Side-chain replacements in an antibody Fv against methylmalonyl-CoA mutase

The target was methylmalonyl-CoA mutase from Aeromicrobium, possibly a single domain of it: MVRQRVVLGSTGDDERASGAARRLRDEGQEIVYVGGHQTPEQLVHAAIAEDAVALLVDADAQALARITELCIELGVAEVLVTPLDVRPGAPRSP

The starting Fv, numbered sequentially along each chain: VH: QVQLVQSGAEVKKPGASVKVSCKASGYTFTDATMHWVRQAPGQGLEWMGRIIAKNGNTKYAPRLQDRVTMTRDTSTSTVYMELSSLRSEDTAVYYCARDPVTGGQYLDYWGQGTTVTVSS VL: DVVMTQSPLSLPVTLGQPASISCKSSQSLSLGWLNGRLNWFQQRPGQSPRRLIYEASNRASGVPDRFSGSGSGTDFTLKISRVEAEDVGVYYCMQSLQLPVTFGQGTRLEIK

Predicted complex (target, then binder):
Amino acid sequence: MVRQRVVLGSTGDDERASGAARRLRDEGQEIVYVGGHQTPEQLVHAAIAEDAVALLVDADAQALARITELCIELGVAEVLVTPLDVRPGAPRSP
Amino acid sequence: QVQLVQSGAEVKKPGASVKVSCKASGYTFTDATMHWVRQAPGQGLEWMGRIIAKNGNTKYAPRLQDRVTMTRDTSTSTVYMELSSLRSEDTAVYYCARDPVTGGQYLDYWGQGTTVTVSS
Amino acid sequence: DVVMTQSPLSLPVTLGQPASISCKSSQSLSLGWLNGRLNWFQQRPGQSPRRLIYEASNRASGVPDRFSGSGSGTDFTLKISRVEAEDVGVYYCMQSLQLPVTFGQGTRLEIK
């Protein structure tokens, strides 16, 4: 079964992002971890280079909006941009 | 209220082109993406492509890539889909459908459909 | 491309009885904490498709609570707890993980 790539990183420190990357990899997801202190531009270019289907980022709302805008401008609007869910043990359903 | 109103039915001969319009209202047109999906008589749904209203960027289904063109006019909040080199198997109902979230692919509202008939 | 396979393709149901439709994807539709990038649509005779369920299990606005979606990864189910006459039509699953957008073949629900 071929899995799609997901880029994961942080615009600040990467403490939360590194933990999330380990967890999602343990669940079998194809995580490309780019670390912390990433600019929105670096994150989007990483997603393009990896042919990723999503960007999971630890970033504030302003940075998330900029990342989304860049995905549109650079022709990868189909990449889903979402903040990391770092709350433990609370997936939506079953 | 979100509405997608499409242009009327078309009858075309093989080899011709058809251009279907989809006029959007009830939301900020440039905040969303428009998809086109077609349905041959008695058949399922086939995705054709999408256009980002803000900048006009397009992605097309590989099977149609050489024959389909999508454009938009932000001043009239209208998206257009043109299919060239028509064949009888292009006979279908053509739908526009809105994706309100960039990268979402949700297709939450659909137009009423435009019947395109390709016959000799 | 992500292939979406529905079963059954034809589903006759007695009024008031439950119905269940399966949709399987050729690859996992999980993305981060989202358990499935999967939508369900209903197409009544002569009408445009109508969204029922998004993200595997979330009912769209105005959809009766007798419709529910479940599943994750590659296996998804749409359930109708008590079929009503207005539920006649064709049901489609659709993956929203990546382009090209792909649909299941459809399941025709009819009252027997």
């Amino acid at each position: 079964m071929v899995r799609q790539r997901v880029v994961l990183g942080s615009t600040g420190d990467d403490e939360r992002a590194s933990g999330a990357a380990r967890r999602l990899r343990d669940e079998g997801q194809e995580i490309v971890y780019v670390g912390g202190h990433q600019t929105p531009e670096q994150l989007v270019h990483a997603a393009i280079a990896e042919d990723a289907v999503a960007l999971l980022v630890d970033a504030d709302a302003q940075a998330l909006a900029r990342i989304t805008e860049l995905c549109i401008e650079l022709g990868v609007a189909e990449v889903l941009v979402t903040p990391l869910d770092v709350r433990p043990g609370a997936p939506r359903s079953p | 209220q979100v509405q997608l109103v499409q242009s009327g039915a078309e009858v075309k001969k093989p080899g011709a082109s058809v251009k279907v319009s989809c006029k959007a209202s009830g939301y900020t047109f440039t905040d969303a993406t428009m998809h086109w999906v077609r349905q041959a008589p008695g058949q399922g749904l086939e995705w054709m492509g999408r256009i980002i209203a803000k900048n006009g960027n397009t992605k097309y289904a590989p099977r149609l890539q050489d024959r389909v063109t999508m454009t938009r006019d932000t001043s009239t909040s209208t998206v257009y889909m043109e299919l060239s080199s028509l064949r009888s198997e292009d006979t279908a109902v053509y739908y526009c459908a809105r994706d309100p979230v960039t990268g979402g692919q949700y297709l939450d509202y659909w137009g009423q459909g435009t019947t395109v008939t390709v016959s000799s | 491309d992500v292939v979406m396979t529905q079963s059954p393709l034809s589903l006759p149901v007695t009024l008031g009885q439950p119905a269940s439709i399966s949709c399987k994807s050729s690859q996992s539709l999980s993305l981060g904490w989202l358990n499935g990038r999967l939508n369900w649509f209903q197409q009544r005779p002569g009408q445009s498709p109508r969204r029922l369920i998004y993200e595997a299990s979330n009912r769209a606005s105005g959809v009766p609570d007798r419709f529910s979606g479940s599943g994750s990864g590659t296996d998804f189910t749409l359930k109708i707890s008590r079929v009503e006459a207005e539920d006649v039509g064709v049901y489609y699953c659709m993956q929203s993980l990546q382009l090209p957008v792909t649909f299941g073949q459809g399941t025709r629900l009819e009252i027997k």

All structures and binding outcomes described here were computed, and none was measured.

In the first round, light-chain Trp33 to Phe left predicted affinity about the same. The tryptophan had rested against target Asp85, whereas the phenylalanine, in a shifted pose, lay against Ala20, Arg23 and Leu24. One aromatic contact apparently served as well as the other, and the starting design remained the parent sequence.

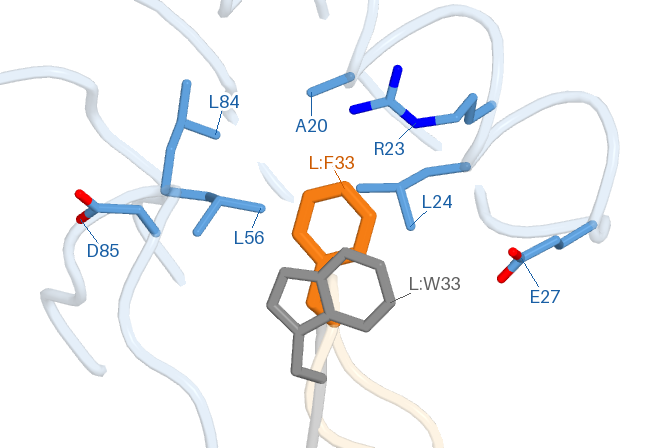
Light-chain Trp33 to Phe near target Ala20, Arg23, Leu24 and Asp85, with the old side chain gray, the new one orange and target residues blue. The close-ups each come from a single predicted structure, whose polar contacts are dashed; the description keeps to bonds found in a majority of the models.

Heavy-chain Thr102 to Met, paired with light-chain Ser57 to Thr, ranked level with the parent sequence and was not kept. Methionine preserved the threonine's packing on target Thr68 and Ile72 but not on Ala77, and light-chain Trp33 left target Asp85. Light-chain position 57 had no consistent contact with either side chain.

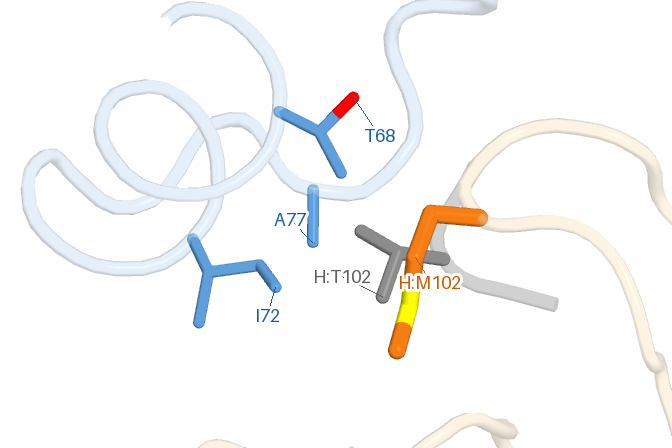
Heavy-chain Thr102 to Met, with target Thr68, Ile72 and Ala77.

Light-chain Leu99 to Lys made little difference to the calculation. Leucine had packed against target Glu78, and lysine, despite its complementary charge, found no stable partner. Light-chain Leu34 reached target Leu80 while light-chain Leu31 lost Ala54. The leucine stayed, although its contact seemed dispensable.

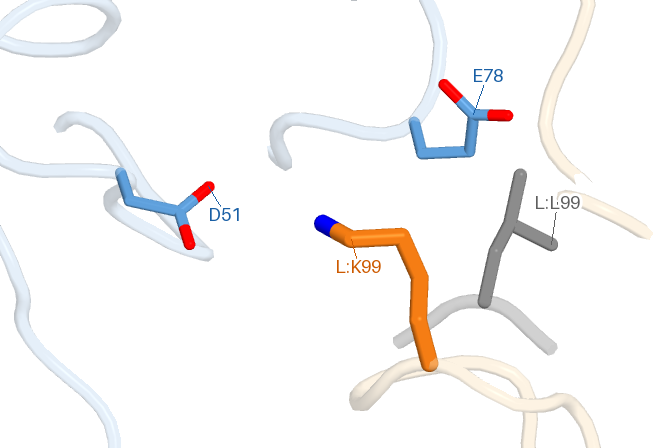
Light-chain Leu99 to Lys, with target Asp51 and Glu78.

Heavy-chain Asn55 to Ser with light-chain Glu55 to Asp gave a poorer predicted binder. The asparagine, in CDR-H2, had hydrogen-bonded to the backbone of target Ile72, while the glutamate only grazed Arg92. Serine may have been too short to keep that bond, but the variant could not be placed reliably, so the cause remained uncertain.

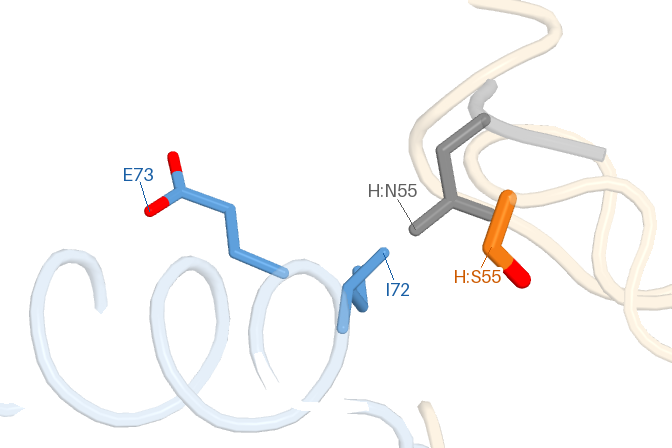
Heavy-chain Asn55 to Ser beside target Ile72 and Glu73.

With heavy-chain Ile52 to Asn and Gly103 to Thr, predicted affinity fell. Both original residues had engaged target Ala77, the isoleucine by nonpolar packing and the glycine by a hydrogen bond between backbones. A polar amide or a branched side chain could have disturbed these respective contacts, though no dependable pose emerged to show it.

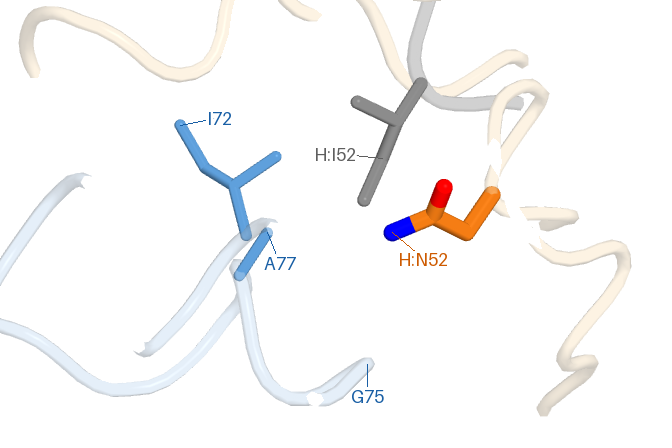
Heavy-chain Ile52 to Asn, with target Ile72, Gly75 and Ala77.

Light-chain Gly32 to Pro improved the modelled interface. The glycine backbone had hydrogen-bonded to target Gln29, whereas proline packed on both Gln29 and Leu24. The pose shifted: light-chain Trp33 moved from target Asp85 to Ala54 and Leu80, the light-chain Ser28 backbone bonded to target Gln4, and heavy-chain Thr102 and Gly103 loosened their hold on target Ala77. Proline probably helped by adding nonpolar surface and stiffening CDR-L1. This variant became the parent sequence.

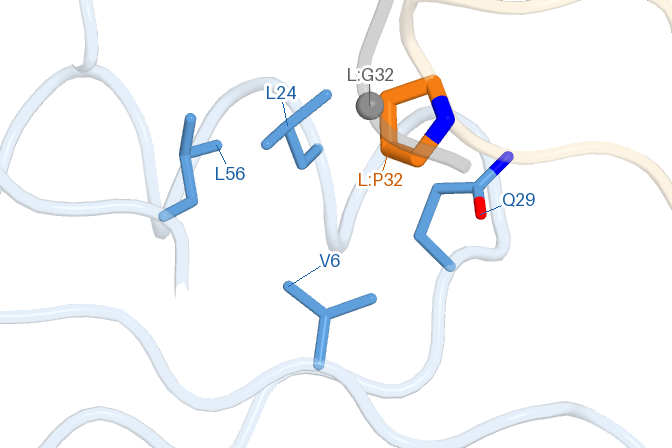
Light-chain Gly32 to Pro among target Val6, Leu24, Gln29 and Leu56.

The calculation disfavored light-chain Gln27 to Ser combined with Leu99 to Tyr. Serine packed on target Val2, which glutamine had only brushed, and tyrosine added a hydrogen bond to the existing packing on Glu78. However, the pose moved, and light-chain Trp33 lost target Ala54 and Leu80. That hydrophobic loss may have outweighed the local gains.

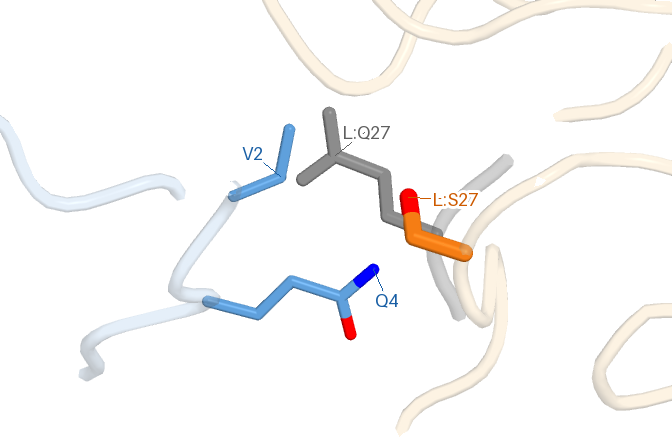
Light-chain Gln27 to Ser beside target Val2 and Gln4.

Heavy-chain Thr102 to Pro together with light-chain Trp33 to Gly raised predicted affinity. The threonine had by now only skimmed target Ile72 and Ala77, and proline settled against the helical residues Thr68 and Ile72. Glycine gave up the tryptophan's packing on target Ala54, Leu56, Leu80 and Thr82, along with a hydrogen bond to Thr82, but light-chain Pro32 now reached Leu56. Removing the indole may have made room for its neighbor, although neither replacement could be credited separately. Both entered the parent sequence.

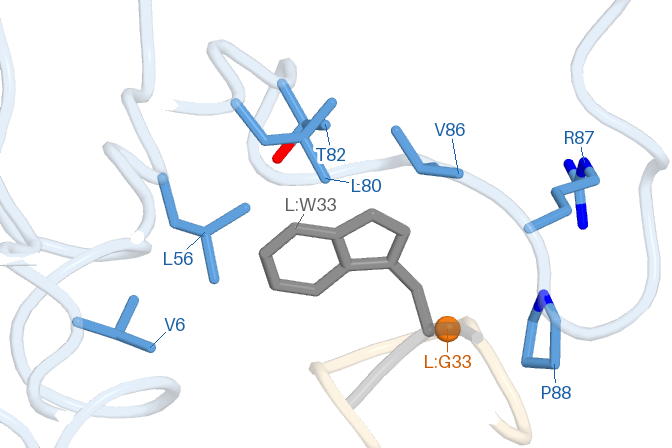
Light-chain Trp33 to Gly, with target Leu56, Leu80, Thr82 and Pro88.

Heavy-chain Gly103 to Thr, this time alone, ranked lower. In the current parent sequence the glycine again formed its backbone hydrogen bond with target Ala77. Threonine exchanged this for packing on Leu80, and light-chain Pro32 lost target Gln29. A beta-branched residue probably could not adopt the conformation or close approach that the bond required.

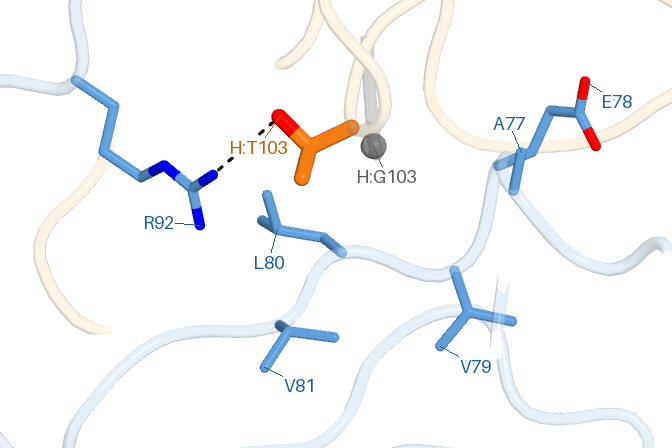
Heavy-chain Gly103 to Thr near target Ala77, Glu78, Val79 and Leu80.

The modelled interface deteriorated with heavy-chain Asn55 to Val and light-chain Leu99 to Lys. Valine, lacking a polar side chain, lost the hydrogen bond to the backbone of target Ile72, while lysine this time formed a salt bridge with Glu78. Since the lysine alone had been neutral in an earlier background, the valine was the likelier cause.

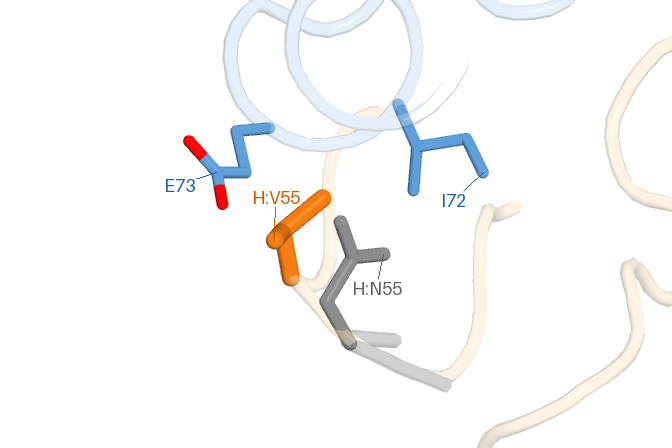
Heavy-chain Asn55 to Val beside target Ile72 and Glu73.

Heavy-chain Gln105 to Tyr with light-chain Glu55 to Gln produced a much poorer predicted binder. Tyrosine kept the packing on target Glu78 and added a hydrogen bond to it, while light-chain position 55 had no lasting contact before or after. The pose shifted, separating light-chain Leu97 from target Gln4 but creating hydrogen bonds elsewhere. The contacts did not explain so large a decline.

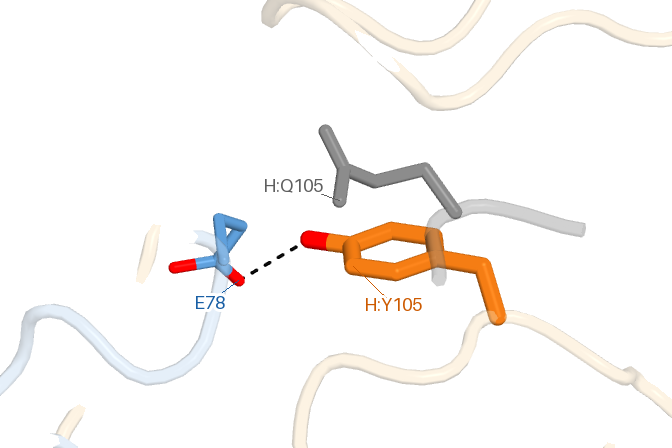
Heavy-chain Gln105 to Tyr beside target Glu78.

Predicted affinity fell steeply with heavy-chain Gly103 to Asn and light-chain Ser30 to Arg. The serine had made only glancing contact with target Gln29, whereas the glycine supplied the backbone bond to Ala77. No reliable pose was obtained. The result fitted a need for glycine, though the bulky arginine may also have contributed.

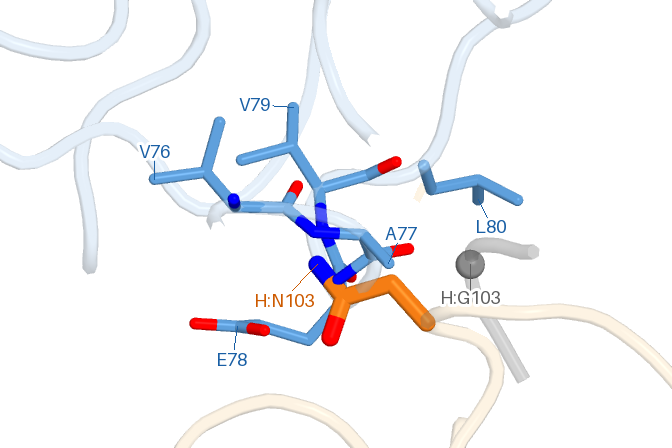
Heavy-chain Gly103 to Asn, with the variant laid onto the earlier design's pose near target Val76 through Leu80.

Heavy-chain Asn57 to Arg and Gln105 to Met gave a much better predicted binder. Arginine retained the asparagine's hydrogen bond to the backbone of target Glu73 and also packed along Glu73, Leu74 and Gly75. Methionine lay against target Glu78 as glutamine had, and heavy-chain Ile52 gained contact with Gly75, although heavy-chain Asp99 came near the like-charged Glu78. A long, positive side chain plausibly suited the exposed carbonyls at the end of this target helix, but the replacements were not tested apart. Both passed into the parent sequence.

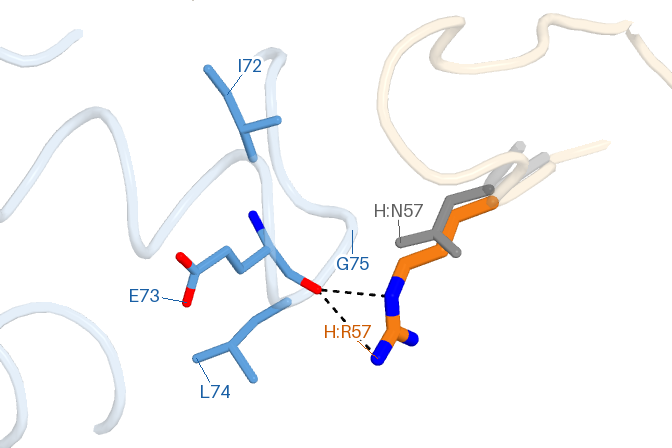
Heavy-chain Asn57 to Arg, with target Ile72, Glu73, Leu74 and Gly75.

Light-chain Pro32 to Tyr with Tyr54 to Gln ranked lower. Where proline had packed on target Leu24, Gln29 and Leu56, tyrosine reached further, to Val6 and Thr82, and made hydrogen bonds with Gln29 and Thr82. The framework replacement at position 54 removed packing on target Pro91, and in the altered pose heavy-chain Ile52 lost target Gly75 and Ala77. The larger ring may have been accommodated at the expense of the other chain.

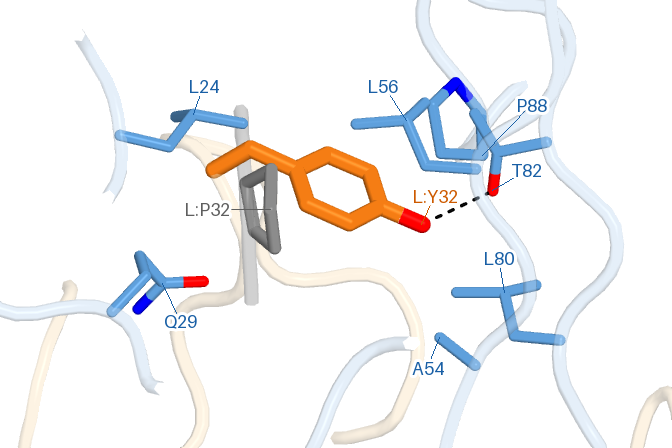
Light-chain Pro32 to Tyr among target Leu24, Gln29, Leu56 and Thr82.

Heavy-chain Tyr106 to Gln with light-chain Pro32 to Leu was disfavored by the calculation. Glutamine did not reproduce the tyrosine's packing on target Arg92. Leucine kept target Leu56 and gained Val6 but let go of Leu24 and Gln29. Loss of either the aromatic face or the proline's rigidity could have been responsible, and added packing by light-chain Leu31 did not compensate.

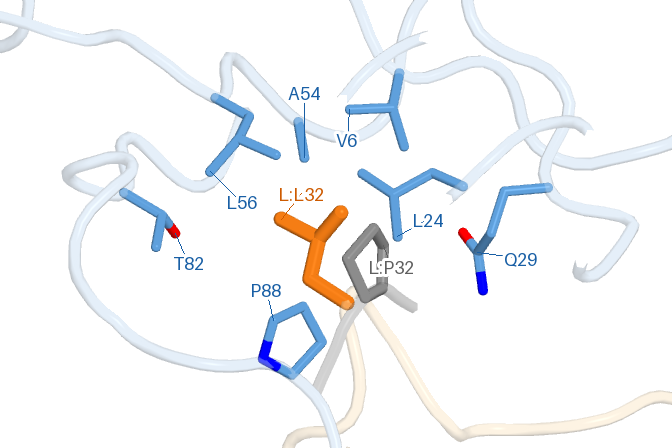
Light-chain Pro32 to Leu among target Val6, Leu24, Gln29 and Leu56.

With heavy-chain Gly103 to Arg alone, the modelled interface deteriorated sharply. The backbone bond to target Ala77 disappeared, and arginine lay against Pro94 instead. Heavy-chain Pro102 also lost its packing on target Ile72, as did heavy-chain Arg57 on Glu73, suggesting that a large side chain here unsettled the fit along the helix.

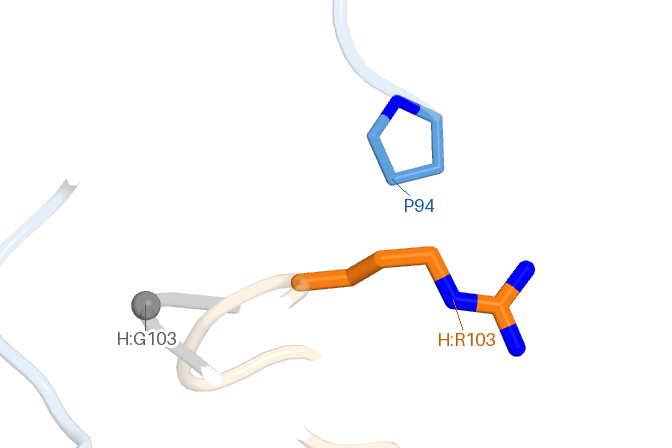
Heavy-chain Gly103 to Arg near target Pro94, with the old binder laid onto the new pose.

Heavy-chain Val101 to Leu and light-chain Gly33 to Phe left predicted affinity essentially unchanged. Leucine packed on target Ile72 where valine had touched Arg92, and phenylalanine covered Leu56 and Pro88 where glycine had scarcely met the target. Meanwhile heavy-chain Pro102 lost target Ile72, and light-chain Gln27 lost Val2. Gains and losses appeared to cancel, and the parent sequence was retained.

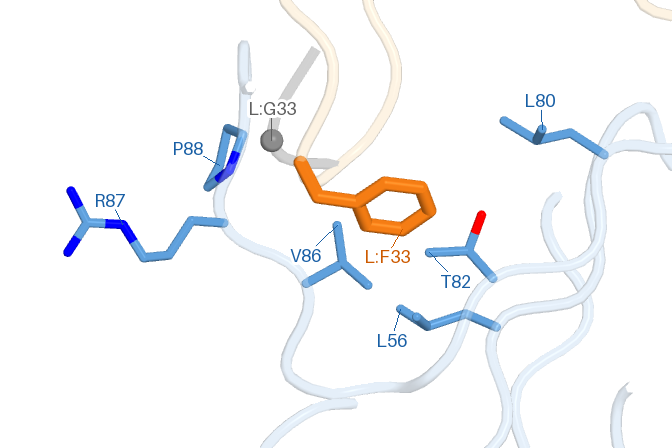
Light-chain Gly33 to Phe, with target Leu56, Leu80, Thr82 and Pro88.

Heavy-chain Pro102 to Leu with light-chain Asn58 to Val ranked far lower. Leucine held target Ile72 but not Thr68, and heavy-chain Ile52 came away from target Gly75 and Ala77. The light-chain replacement removed only a faint contact with target Pro91, so losing the proline's constraint on CDR-H3 was the more plausible cause, though it was not isolated.

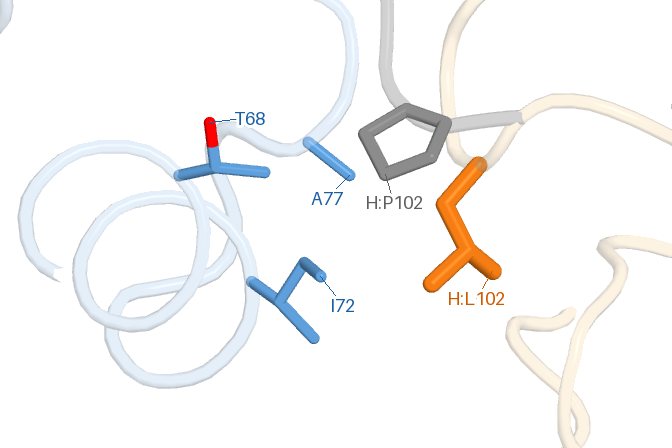
Heavy-chain Pro102 to Leu, with target Thr68, Ile72 and Ala77.

The highest-ranked design was the parent sequence from the thirteenth round, a far better predicted binder than the start, with a confidently modelled interface. It carried heavy-chain Asn57 to Arg, Thr102 to Pro and Gln105 to Met, and light-chain Gly32 to Pro and Trp33 to Gly.

Its sequence: VH: QVQLVQSGAEVKKPGASVKVSCKASGYTFTDATMHWVRQAPGQGLEWMGRIIAKNGRTKYAPRLQDRVTMTRDTSTSTVYMELSSLRSEDTAVYYCARDPVPGGMYLDYWGQGTTVTVSS VL: DVVMTQSPLSLPVTLGQPASISCKSSQSLSLPGLNGRLNWFQQRPGQSPRRLIYEASNRASGVPDRFSGSGSGTDFTLKISRVEAEDVGVYYCMQSLQLPVTFGQGTRLEIK

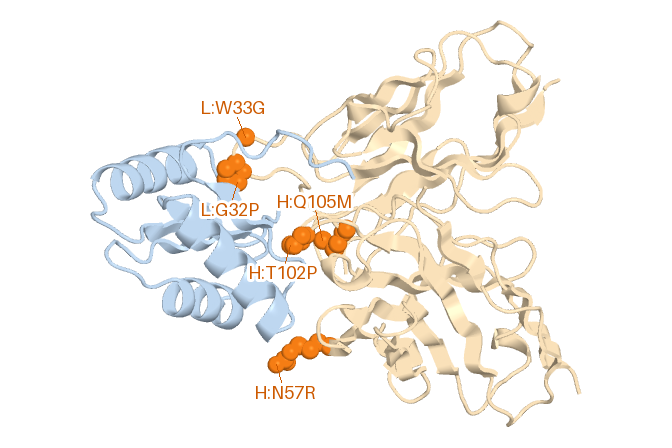
The whole final complex, with the target pale blue, the binder pale orange and side chains that differ from the start as orange spheres.

The predictions favored a heavy chain fitted closely to the target helix and loop from Thr68 to Glu78. The clearest preference was for heavy-chain Gly103, bonded backbone to backbone with target Ala77, since every variant with a side chain there ranked lower. Paired replacements gave less direct support to heavy-chain Asn55 as a partner for the target backbone, the long Arg57 at the helix end, and the compact Pro102 against target Thr68 and Ile72. The favored design also kept nonpolar heavy-chain Ile52 on target Gly75 and Ala77, and met target Glu78 with a salt bridge from heavy-chain Arg50 and packing from Met105.

In the light chain, the predictions favored Pro32 against target Leu24, Gln29 and Leu56, while position 33 tolerated glycine or an aromatic ring. Light-chain Leu97 and Gln98 held target Gln4, and light-chain Tyr54 and heavy-chain Tyr106 lay on target Pro91 and Arg92, respectively. The calculation disfavored variants that removed those tyrosines, exchanged either new proline for a larger residue, or gave up hydrogen bonds from heavy-chain positions 55 and 103 by replacing them. Extra contacts at one position were a poor guide to predicted affinity when packing was lost elsewhere.